# A Nanobody Interface with a DUF1828 Domain-Containing Protein

The target is a DUF1828 domain-containing protein from Betaproteobacteria, and the sequence used may represent one domain of it.

Target sequence: MNCANLLENLGFDCAPRENGALRLWSPFTFDDGEHLGLFLEPLGDDRWLVTDHADTLMHASALGAKLSKPRLEGIRKRFPAVNLSDGGALRATAAQADLPSVVAAVLNTAIAISHSEASWLPKAGEERFIQSVGRELQSVAGAHLQRNVSVQGVSGHQLEFPLVIDLPDVGRHYIQPVASGDEHVDWGNVYKAGGKMLDLKSAGADEHQRIVVIEDMPGDEELGKAITFLSVTTSVLLFSHRMQWLERFRLAA

The site lies near its C-terminus, where a helix, a strand and adjoining loops present a hydrophobic patch edged by polar residues. The binder is a 124-residue nanobody, numbered sequentially rather than by an antibody scheme.

Starting binder: QVQLVESGGSLVQPGGSLRLSCAASGRTSSIKSMGWFRQAPGKEREFVAAITWSDGSTNYADSAKGRFTLSRDNTKNTVYLQMNSLKPDDTAVYYCAAFAASVTSEYSNYYVYWGQGTQVTVSS

Structure prediction before any mutation:
């Protein structure tokens, strides 16, 4: 093995296309294994356009990531040598002598976006709501509030609970906040919480120990159905009505 | 399936008293709280009172505080609304409703099970 053989086998592939264009594939991947790639298009006068044709941000959008204005501006600020179009395309132009360095710059930008897309998923909204419920519970439970507790399920798999409270008089409470969608119940979050609590029930926790706190909205027509579904295996509490139930978790002096 | 049946609605004079009952039957283990709503002709349905099944905690609308008392009998799966010092403005159809969450709520769209209602008329 020498340096030439090593570089040849890194996994870059480049194929000619119509009108002198080139299709470049890289060895770098999104988390799902899909390869990052670019298009090199001649502009005449020994100049080239290097672009991803918006493939990178389209991949993020297809996973459900939210491409907000602050996120797009953050990309522009971090990578000023690469233009991000309104349509989401990464673009840069190059003289032929600079083409390799411009290709590297656009690819570097695409790689950086590929690493950020997980943080742009709706899962971040779940963490926001977990933190909100946790702050409220902290105010009454103090040191008895535990975070990110692993509990063994009936199958032997570990169940992660973001919030757990141990009270001397009533025992341990496993608390799963369930974040809403933008304007409606997020049925994915509801089903996920329901399945987790069913596993916990099978491991021996009583219904009063299995608690869901729903992020409710009064105008949501689906809320009653979600509450009814979750109530089969859990005690369901509503975040908007937290003044009715927070004191249940207060440590007696 | 849960069925709710109201009873006790009638005509009474101003200042009088009336006791409404709501009996739950069917799959009653899914009920965690119950409440009363009312609707006067041409008006929207409004919250009156609700009670949590497990600990008997109650919540009353401002118009009901001090005059109405909500109680439960878990052995009969029944809630009672004792209405005192009745006023003409209390005239309405009173609906019993049931809820699967371990809290009370004034929001009628949260309640999944509803009775057919019982008429209360306060008139001289």
């Amino acid at each position: 093995m020498n340096c030439a053989n090593l570089l040849e086998n890194l996994g870059f592939d480049c194929a000619p296309r119509e009108n002198g264009a080139l299709r470049l594939w890289s060895p770098f991947t999104f988390d799902d294994g899909e390869h990052l790639g670019l298009f090199l298009e001649p502009l005449g006068d020994d100049r080239w356009l290097v672009t991803d044709h918006a493939d990178t941000l389209m991949h993020a959008s297809a996973l459900g990531a939210k491409l907000s204005k602050p996120r797009l501006e953050g990309i522009r600020k971090r990578f000023p040598a690469v233009n991000l179009s309104d349509g989401g395309a990464l673009r840069a132009t190059a003289a032929q002598a600079d083409l390799p360095s411009v290709v590297a710059a656009v690819l570097n930008t695409a790689i950086a976006i590929s690493h950020s897309e997980a943080s742009w998923l709706p899962k971040a909204g779940e963490e926001r709501f977990i933190q909100s419920v946790g702050r409220e519970l902290q105010s009454v439970a103090g040191a008895h509030l535990q975070r990110n507790v692993s509990v063994q399920g009936v199958s032997g798999h570990q169940l992660e609970f973001p919030l757990v409270i141990d009270l001397p008089d009533v025992g341990r409470h496993y608390i799963q906040p369930v974040a809403s969608g933008d304007e409606h119940v997020d049925w994915g979050n509801v089903y996920k919480a329901g399945g987790k609590m069913l596993d916990l029930k099978s491991a021996g926790a009583d219904e009063h120990q299995r608690i869901v706190v729903i992020e409710d909205m009064p105008g949501d027509e689906e809320l009653g159905k979600a509450i009814t579904f979750l109530s089969v295996t859990t005690s369901v509490l509503l975040f908007s009505h937290r003044m009715q139930w927070l004191e249940r978790f207060r440590l007696a002096a | 399936q849960v069925q709710l049946v109201e009873s006790g609605g009638s005509l009474v004079q101003p200042g009088g008293s009336l006791r409404l009952s709501c009996a739950a039957s069917g799959r009653t283990s899914s009920i965690k709280s119950m409440g009363w709503f009312r609707q006067a002709p041409g008006k929207e349905r409004e919250f009156v009172a609700a009670i949590t099944w497990s600990d008997g905690s109650t919540n009353y609308a401002d118009s009901a505080k001090g005059r109405f008392t909500l109680s439960r009998d878990n052995t009969k799966n029944t809630v009672y609304l004792q209405m005192n010092s009745l006023k003409p403005d209390d005239t309405a159809v009173y609906y019993c409703a049931a809820f699967a969450a371990s809290v009370t709520s004034e929001y009628s769209n949260y309640y999944v099970y509803w009775g057919q209602g019982t008429q209360v008329t306060v008139s001289s």

All structures and outcomes here come from model predictions, not from experiments. The binder's CDR3 initially makes most of the contacts, covering target I227, V236 and L238, while K32 in CDR1 forms a salt bridge with target E207. Each design mutates the baseline, the best binder so far, and is compared with it.

## The CDR3 contact surface and neighbouring CDR1

The mutation A100G removes a CDR3 methyl group that rests against target I227. In the prediction, it appears to improve binding greatly, and it enters the baseline. Glycine only grazes target I227, S231 and V236, while binder A101 gains contact with target L238 and binder F99 loses it. The extra room or backbone freedom may let the loop settle more comfortably.

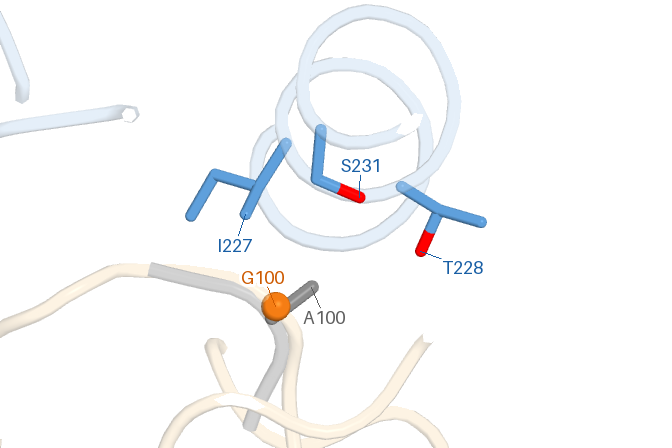
A100G near target I227, T228 and S231, with the old side chain in gray, the new one in orange and target residues in blue. Only one of the repeated predictions is pictured each time, with dashes for its possible hydrogen bonds; some don't hold up in repeat predictions, and the text doesn't count them.

Y110V replaces a CDR3 tyrosine that hydrogen-bonds to target D216 and lies against D216, P218, L223 and L238. The binder with this mutation is predicted to bind far less avidly than the baseline. No reliable pose emerges, plausibly because valine supplies neither the ring's reach nor its hydroxyl.

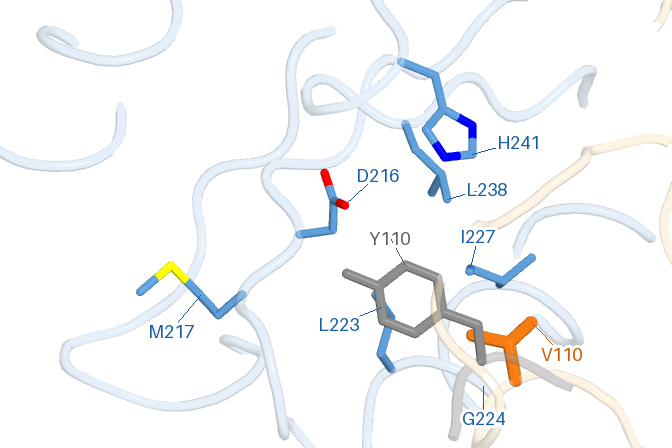
Y110V with target D216, L223, I227 and L238.

I31T alters a CDR1 residue with no persistent target contact. The mutant looks like a predicted improvement and is carried forward. Threonine makes no stable contact either, but binder S29 and K32 gain hydrogen bonds to the backbone of target S231 and T234, respectively, and binder F99 regains target L238. The benefit may be indirect, arising from how CDR1 sits.

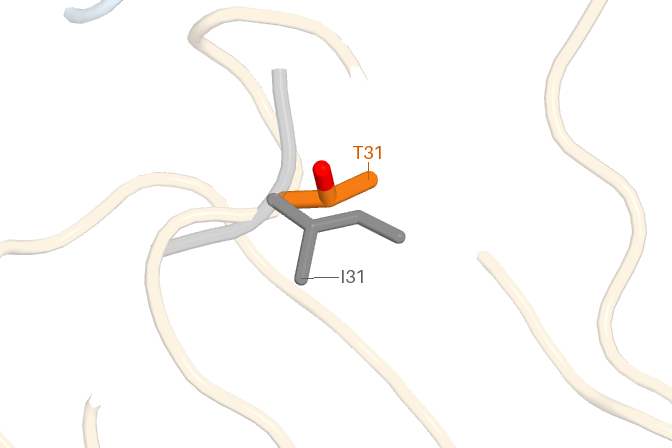
I31T, with no target residue near enough to be drawn.

G100R puts a long, charged side chain where glycine skims target I227, S231 and V236. The computed verdict is strongly detrimental. Arginine lies against target T228, the pose shifts, and CDR1 loses both new hydrogen bonds and its salt bridge to target E207. Despite gains elsewhere, accommodating this bulk seems to displace the binder.

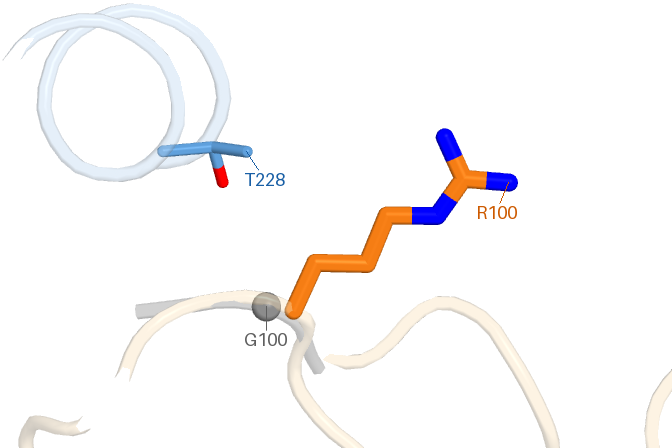
G100R beside target T228, with the old binder superimposed on the new pose.

## The CDR3 tyrosines and the target's loops

Y110L substitutes leucine for the tyrosine that bonds to target D216 and now also touches I227, alongside P218, L223 and L238. With this variant, interaction with the target is expected to be strongly disfavoured. Leucine retains only target L223, and binder N109 loses its hydrogen bond to the backbone of target P218. Hydrophobicity alone seems insufficient here.

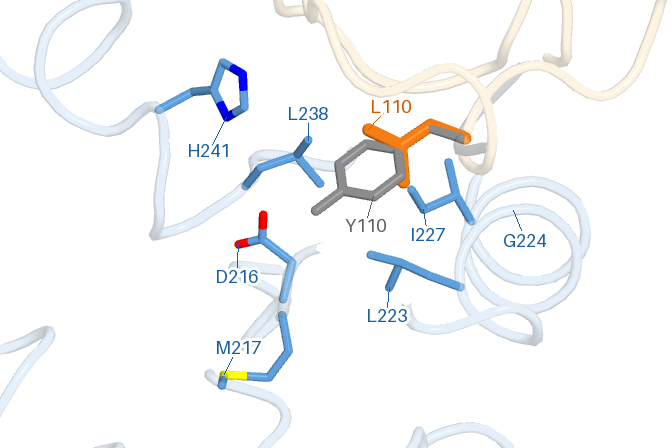
Y110L with target D216, L223, I227 and L238.

Y107K exchanges a ring resting on target P218 and H241 for a flexible, charged chain. It appears to impair predicted binding severely. Lysine finds no lasting contact, and binder E106 loses its hydrogen bond to target H241. A flat aromatic face probably suits the proline and histidine rings better.

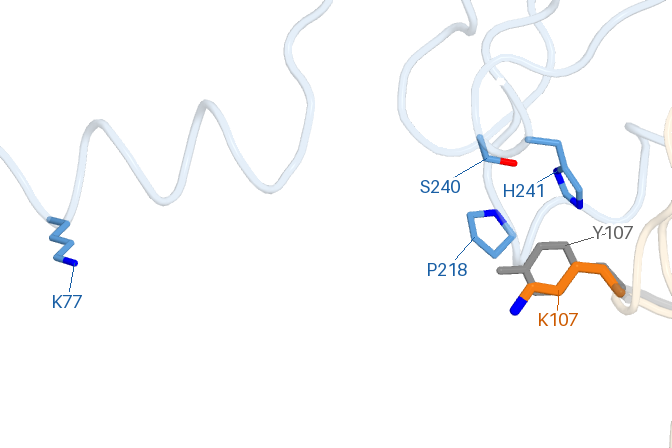
Y107K with target K77, P218, S240 and H241.

Y110F removes only the hydroxyl of the tyrosine that hydrogen-bonds to target D216. By prediction, this binder should bind far less avidly than the baseline. Phenylalanine still touches target P218, L223 and L238, but loses D216 and I227. Because the ring is preserved, the comparison points to the hydroxyl and its bond to the carboxylate as a key anchor.

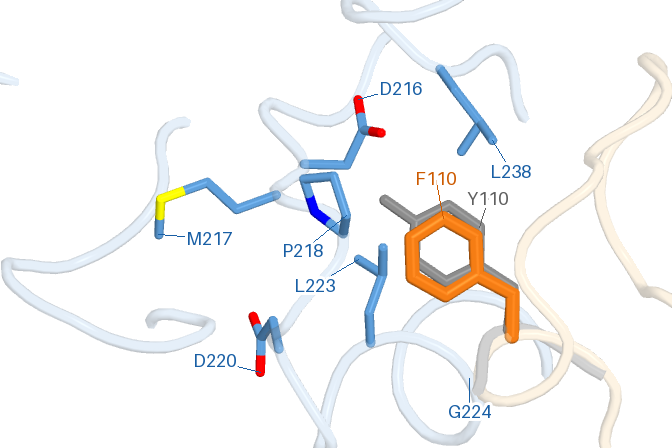
Y110F with target D216, P218, L223 and L238.

V103E and E106S are introduced together in CDR3, where the valine contacts target L238, Q244 and W245 and the glutamate hydrogen-bonds to target H241. The double mutant looks like a large step backward in the prediction. Binder E103 touches target L237, L238 and H241, bonding to H241 and the L238 backbone, while binder S106 has no stable partner. Placing a charge against a partly hydrophobic surface may be costly, as may losing the original bond to H241, but the two effects cannot be separated.

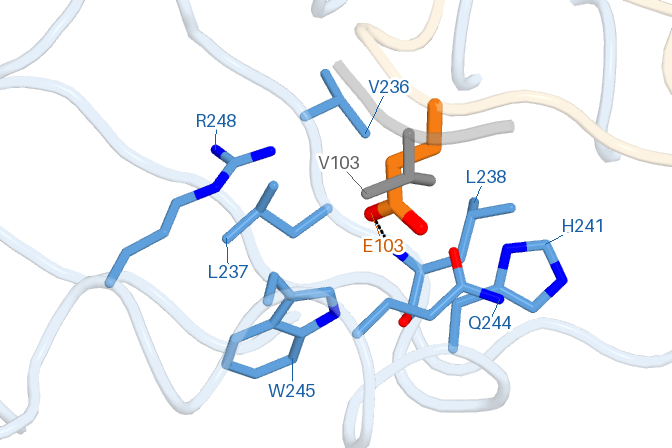
V103E with target L237, L238, H241, Q244 and W245.

Y110W places a larger ring at the position that links target D216 to the hydrophobic patch. The modelled effect is strongly detrimental. Tryptophan contacts target L223, G224, I227 and L238 and bonds to the D220 backbone, but the pose shifts and CDR1 loses its hydrogen bonds to target S231 and T234. Like the other replacements, it lacks the bond to D216, for which extra bulk does not seem to compensate.

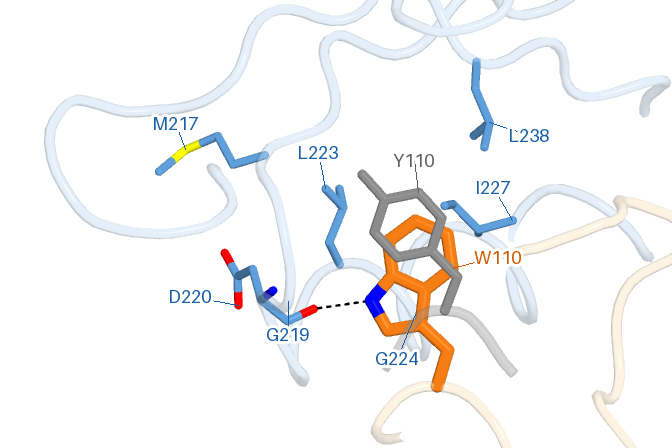
Y110W with target D220, L223, G224, I227 and L238.

## The target's strand and adjacent helix

S102Y changes a CDR3 residue whose backbone hydrogen-bonds to target R248 and to the backbone of V236. Under this variant, predicted interaction with the target is essentially unaffected, and the baseline keeps serine. Tyrosine preserves both bonds and adds contact with target S235, while other contacts are traded. The tolerance probably reflects a position that works through its main chain.

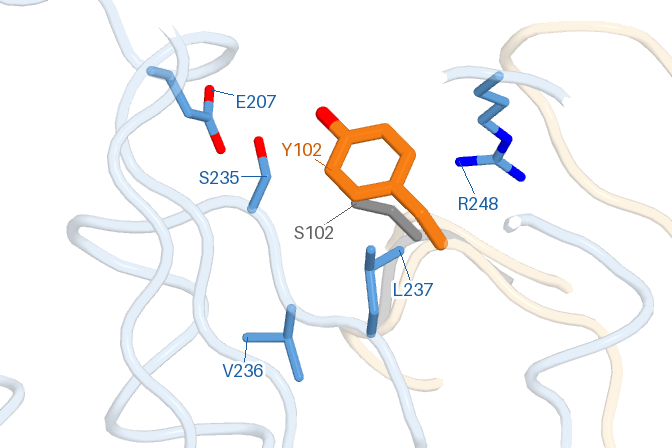
S102Y with target S235, V236, L237 and R248.

A101L enlarges a CDR3 side chain that sits against target V236 and L238. The mutation appears, in the model, to weaken binding greatly. Leucine keeps both contacts and adds target I227, yet CDR1 loses its salt bridge to E207 and its hydrogen bonds to S231 and T234. The larger group may wedge that side of the interface apart.

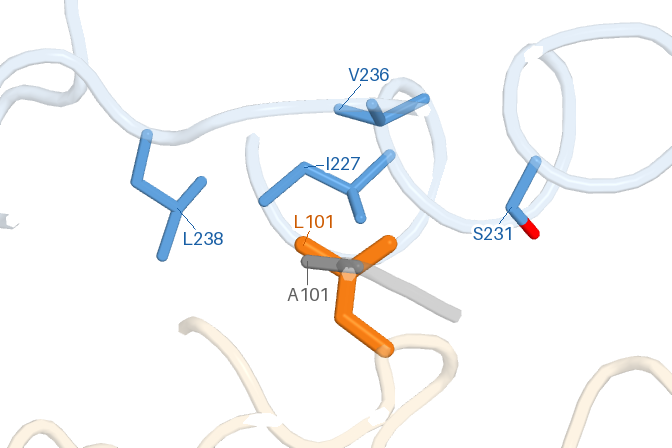
A101L with target I227, S231, V236 and L238.

F99L and Y113T together replace two CDR3 aromatics, the first touching target I227 and L238, the second only brushing target T228. This binder is expected to bind more avidly than the baseline, and both mutations are retained. Leucine keeps I227 alone, and threonine has no persistent contact. Binder S30 and V103 gain contact with target S231 and H241, respectively, while CDR1's hydrogen bonds to S231 and T234 disappear. The contacts do not clearly explain the gain, and neither mutation can be credited alone.

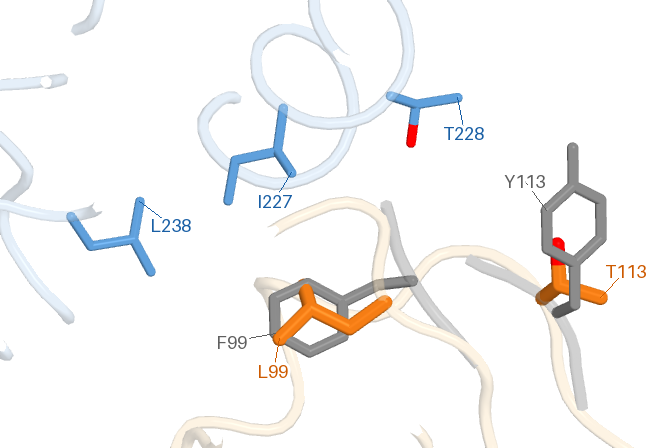
F99L and Y113T with target I227, T228 and L238.

A101W introduces an indole where the alanine methyl meets target V236 and L238. The mutant looks like a major predicted setback. The model finds no dependable pose, which, together with the leucine result, suggests that this space holds only a small side chain.

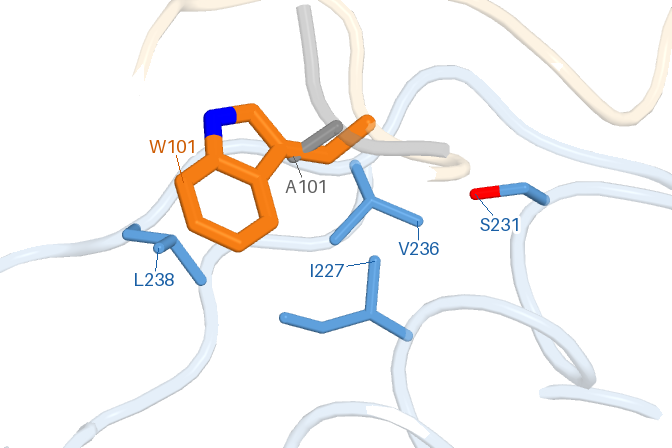
A101W with target I227, S231, V236 and L238.

S29A removes the hydroxyl from a CDR1 serine that now only grazes target E207. The computed verdict is that it is inconsequential, and the baseline is unchanged. Alanine makes no stable contact, so this hydroxyl probably contributes little in the current pose.

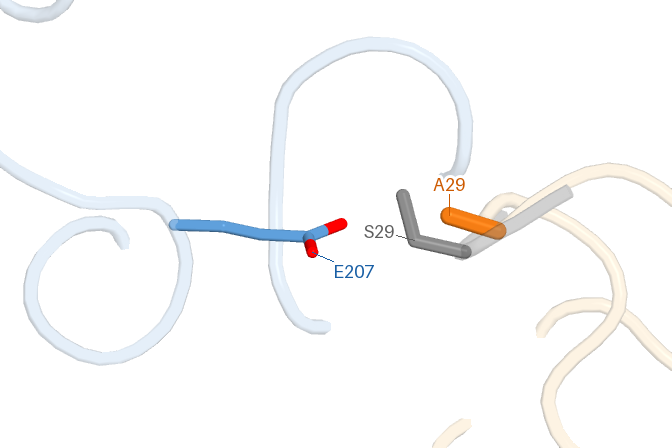
S29A near target E207.

L99F and G100A restore two starting residues, replacing a leucine that contacts target I227 and a glycine that skims I227, S231 and V236. With this pair, interaction is predicted to be disfavoured, and the baseline stands. Binder F99 regains target L238 and binder A100 presses on I227, but binder Y110 loses I227 and binder V103 loses H241. Crowding near I227 would fit the earlier A100G result, although this design isolates neither mutation.

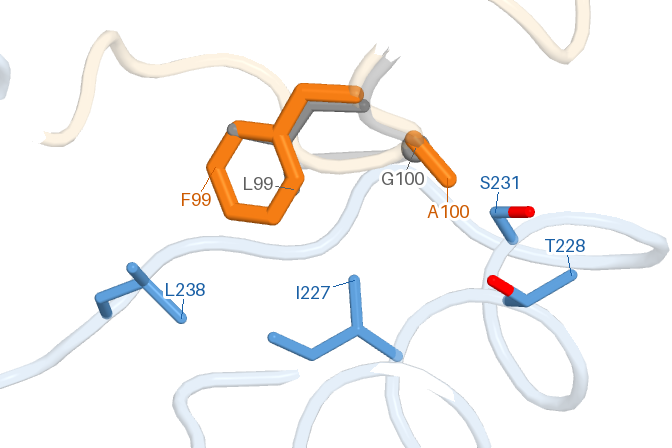
L99F and G100A with target I227, T228, S231 and L238.

## What the target asks of a binder

The best design overall carries I31T, F99L, A100G and Y113T. It is predicted to bind far better than the starting nanobody, with a confidently modelled interface.

Best binder: QVQLVESGGSLVQPGGSLRLSCAASGRTSSTKSMGWFRQAPGKEREFVAAITWSDGSTNYADSAKGRFTLSRDNTKNTVYLQMNSLKPDDTAVYYCAALGASVTSEYSNYYVTWGQGTQVTVSS

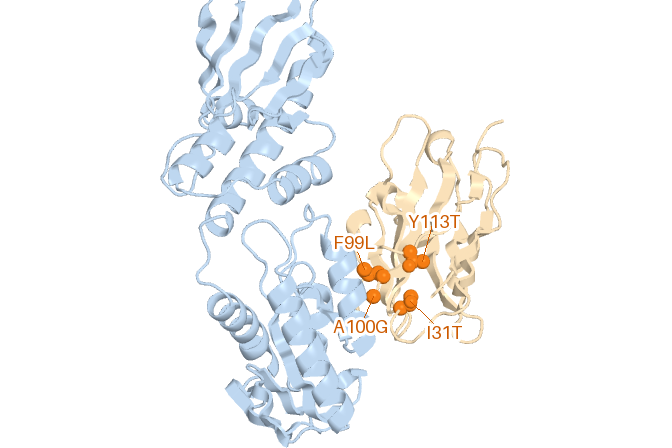
The final complex, with the target in pale blue, the binder in pale orange and side chains that differ from the start as orange spheres.

The predictions favour an interface carried by CDR3. Binder position 110 needs tyrosine, its ring against target P218, L223, I227 and L238 and its hydroxyl at D216; valine, leucine, phenylalanine and tryptophan all fare far worse. Binder Y107 supplies a second ring against target P218 and H241, which lysine does not replace. Beside target I227, V236 and L238, the binder does best with glycine at 100 and alanine at 101, and bulk at either should be avoided even when it adds contacts.

Binder V103 and E106, tested only together, are best kept around target H241, as is the K32 salt bridge to target E207, which is lost in two poorly performing designs. The predictions also favour threonine at binder position 31 and the pairing of L99 with T113. Binder positions 29 and 102 tolerate the substitutions tried, the latter probably because its backbone does the bonding.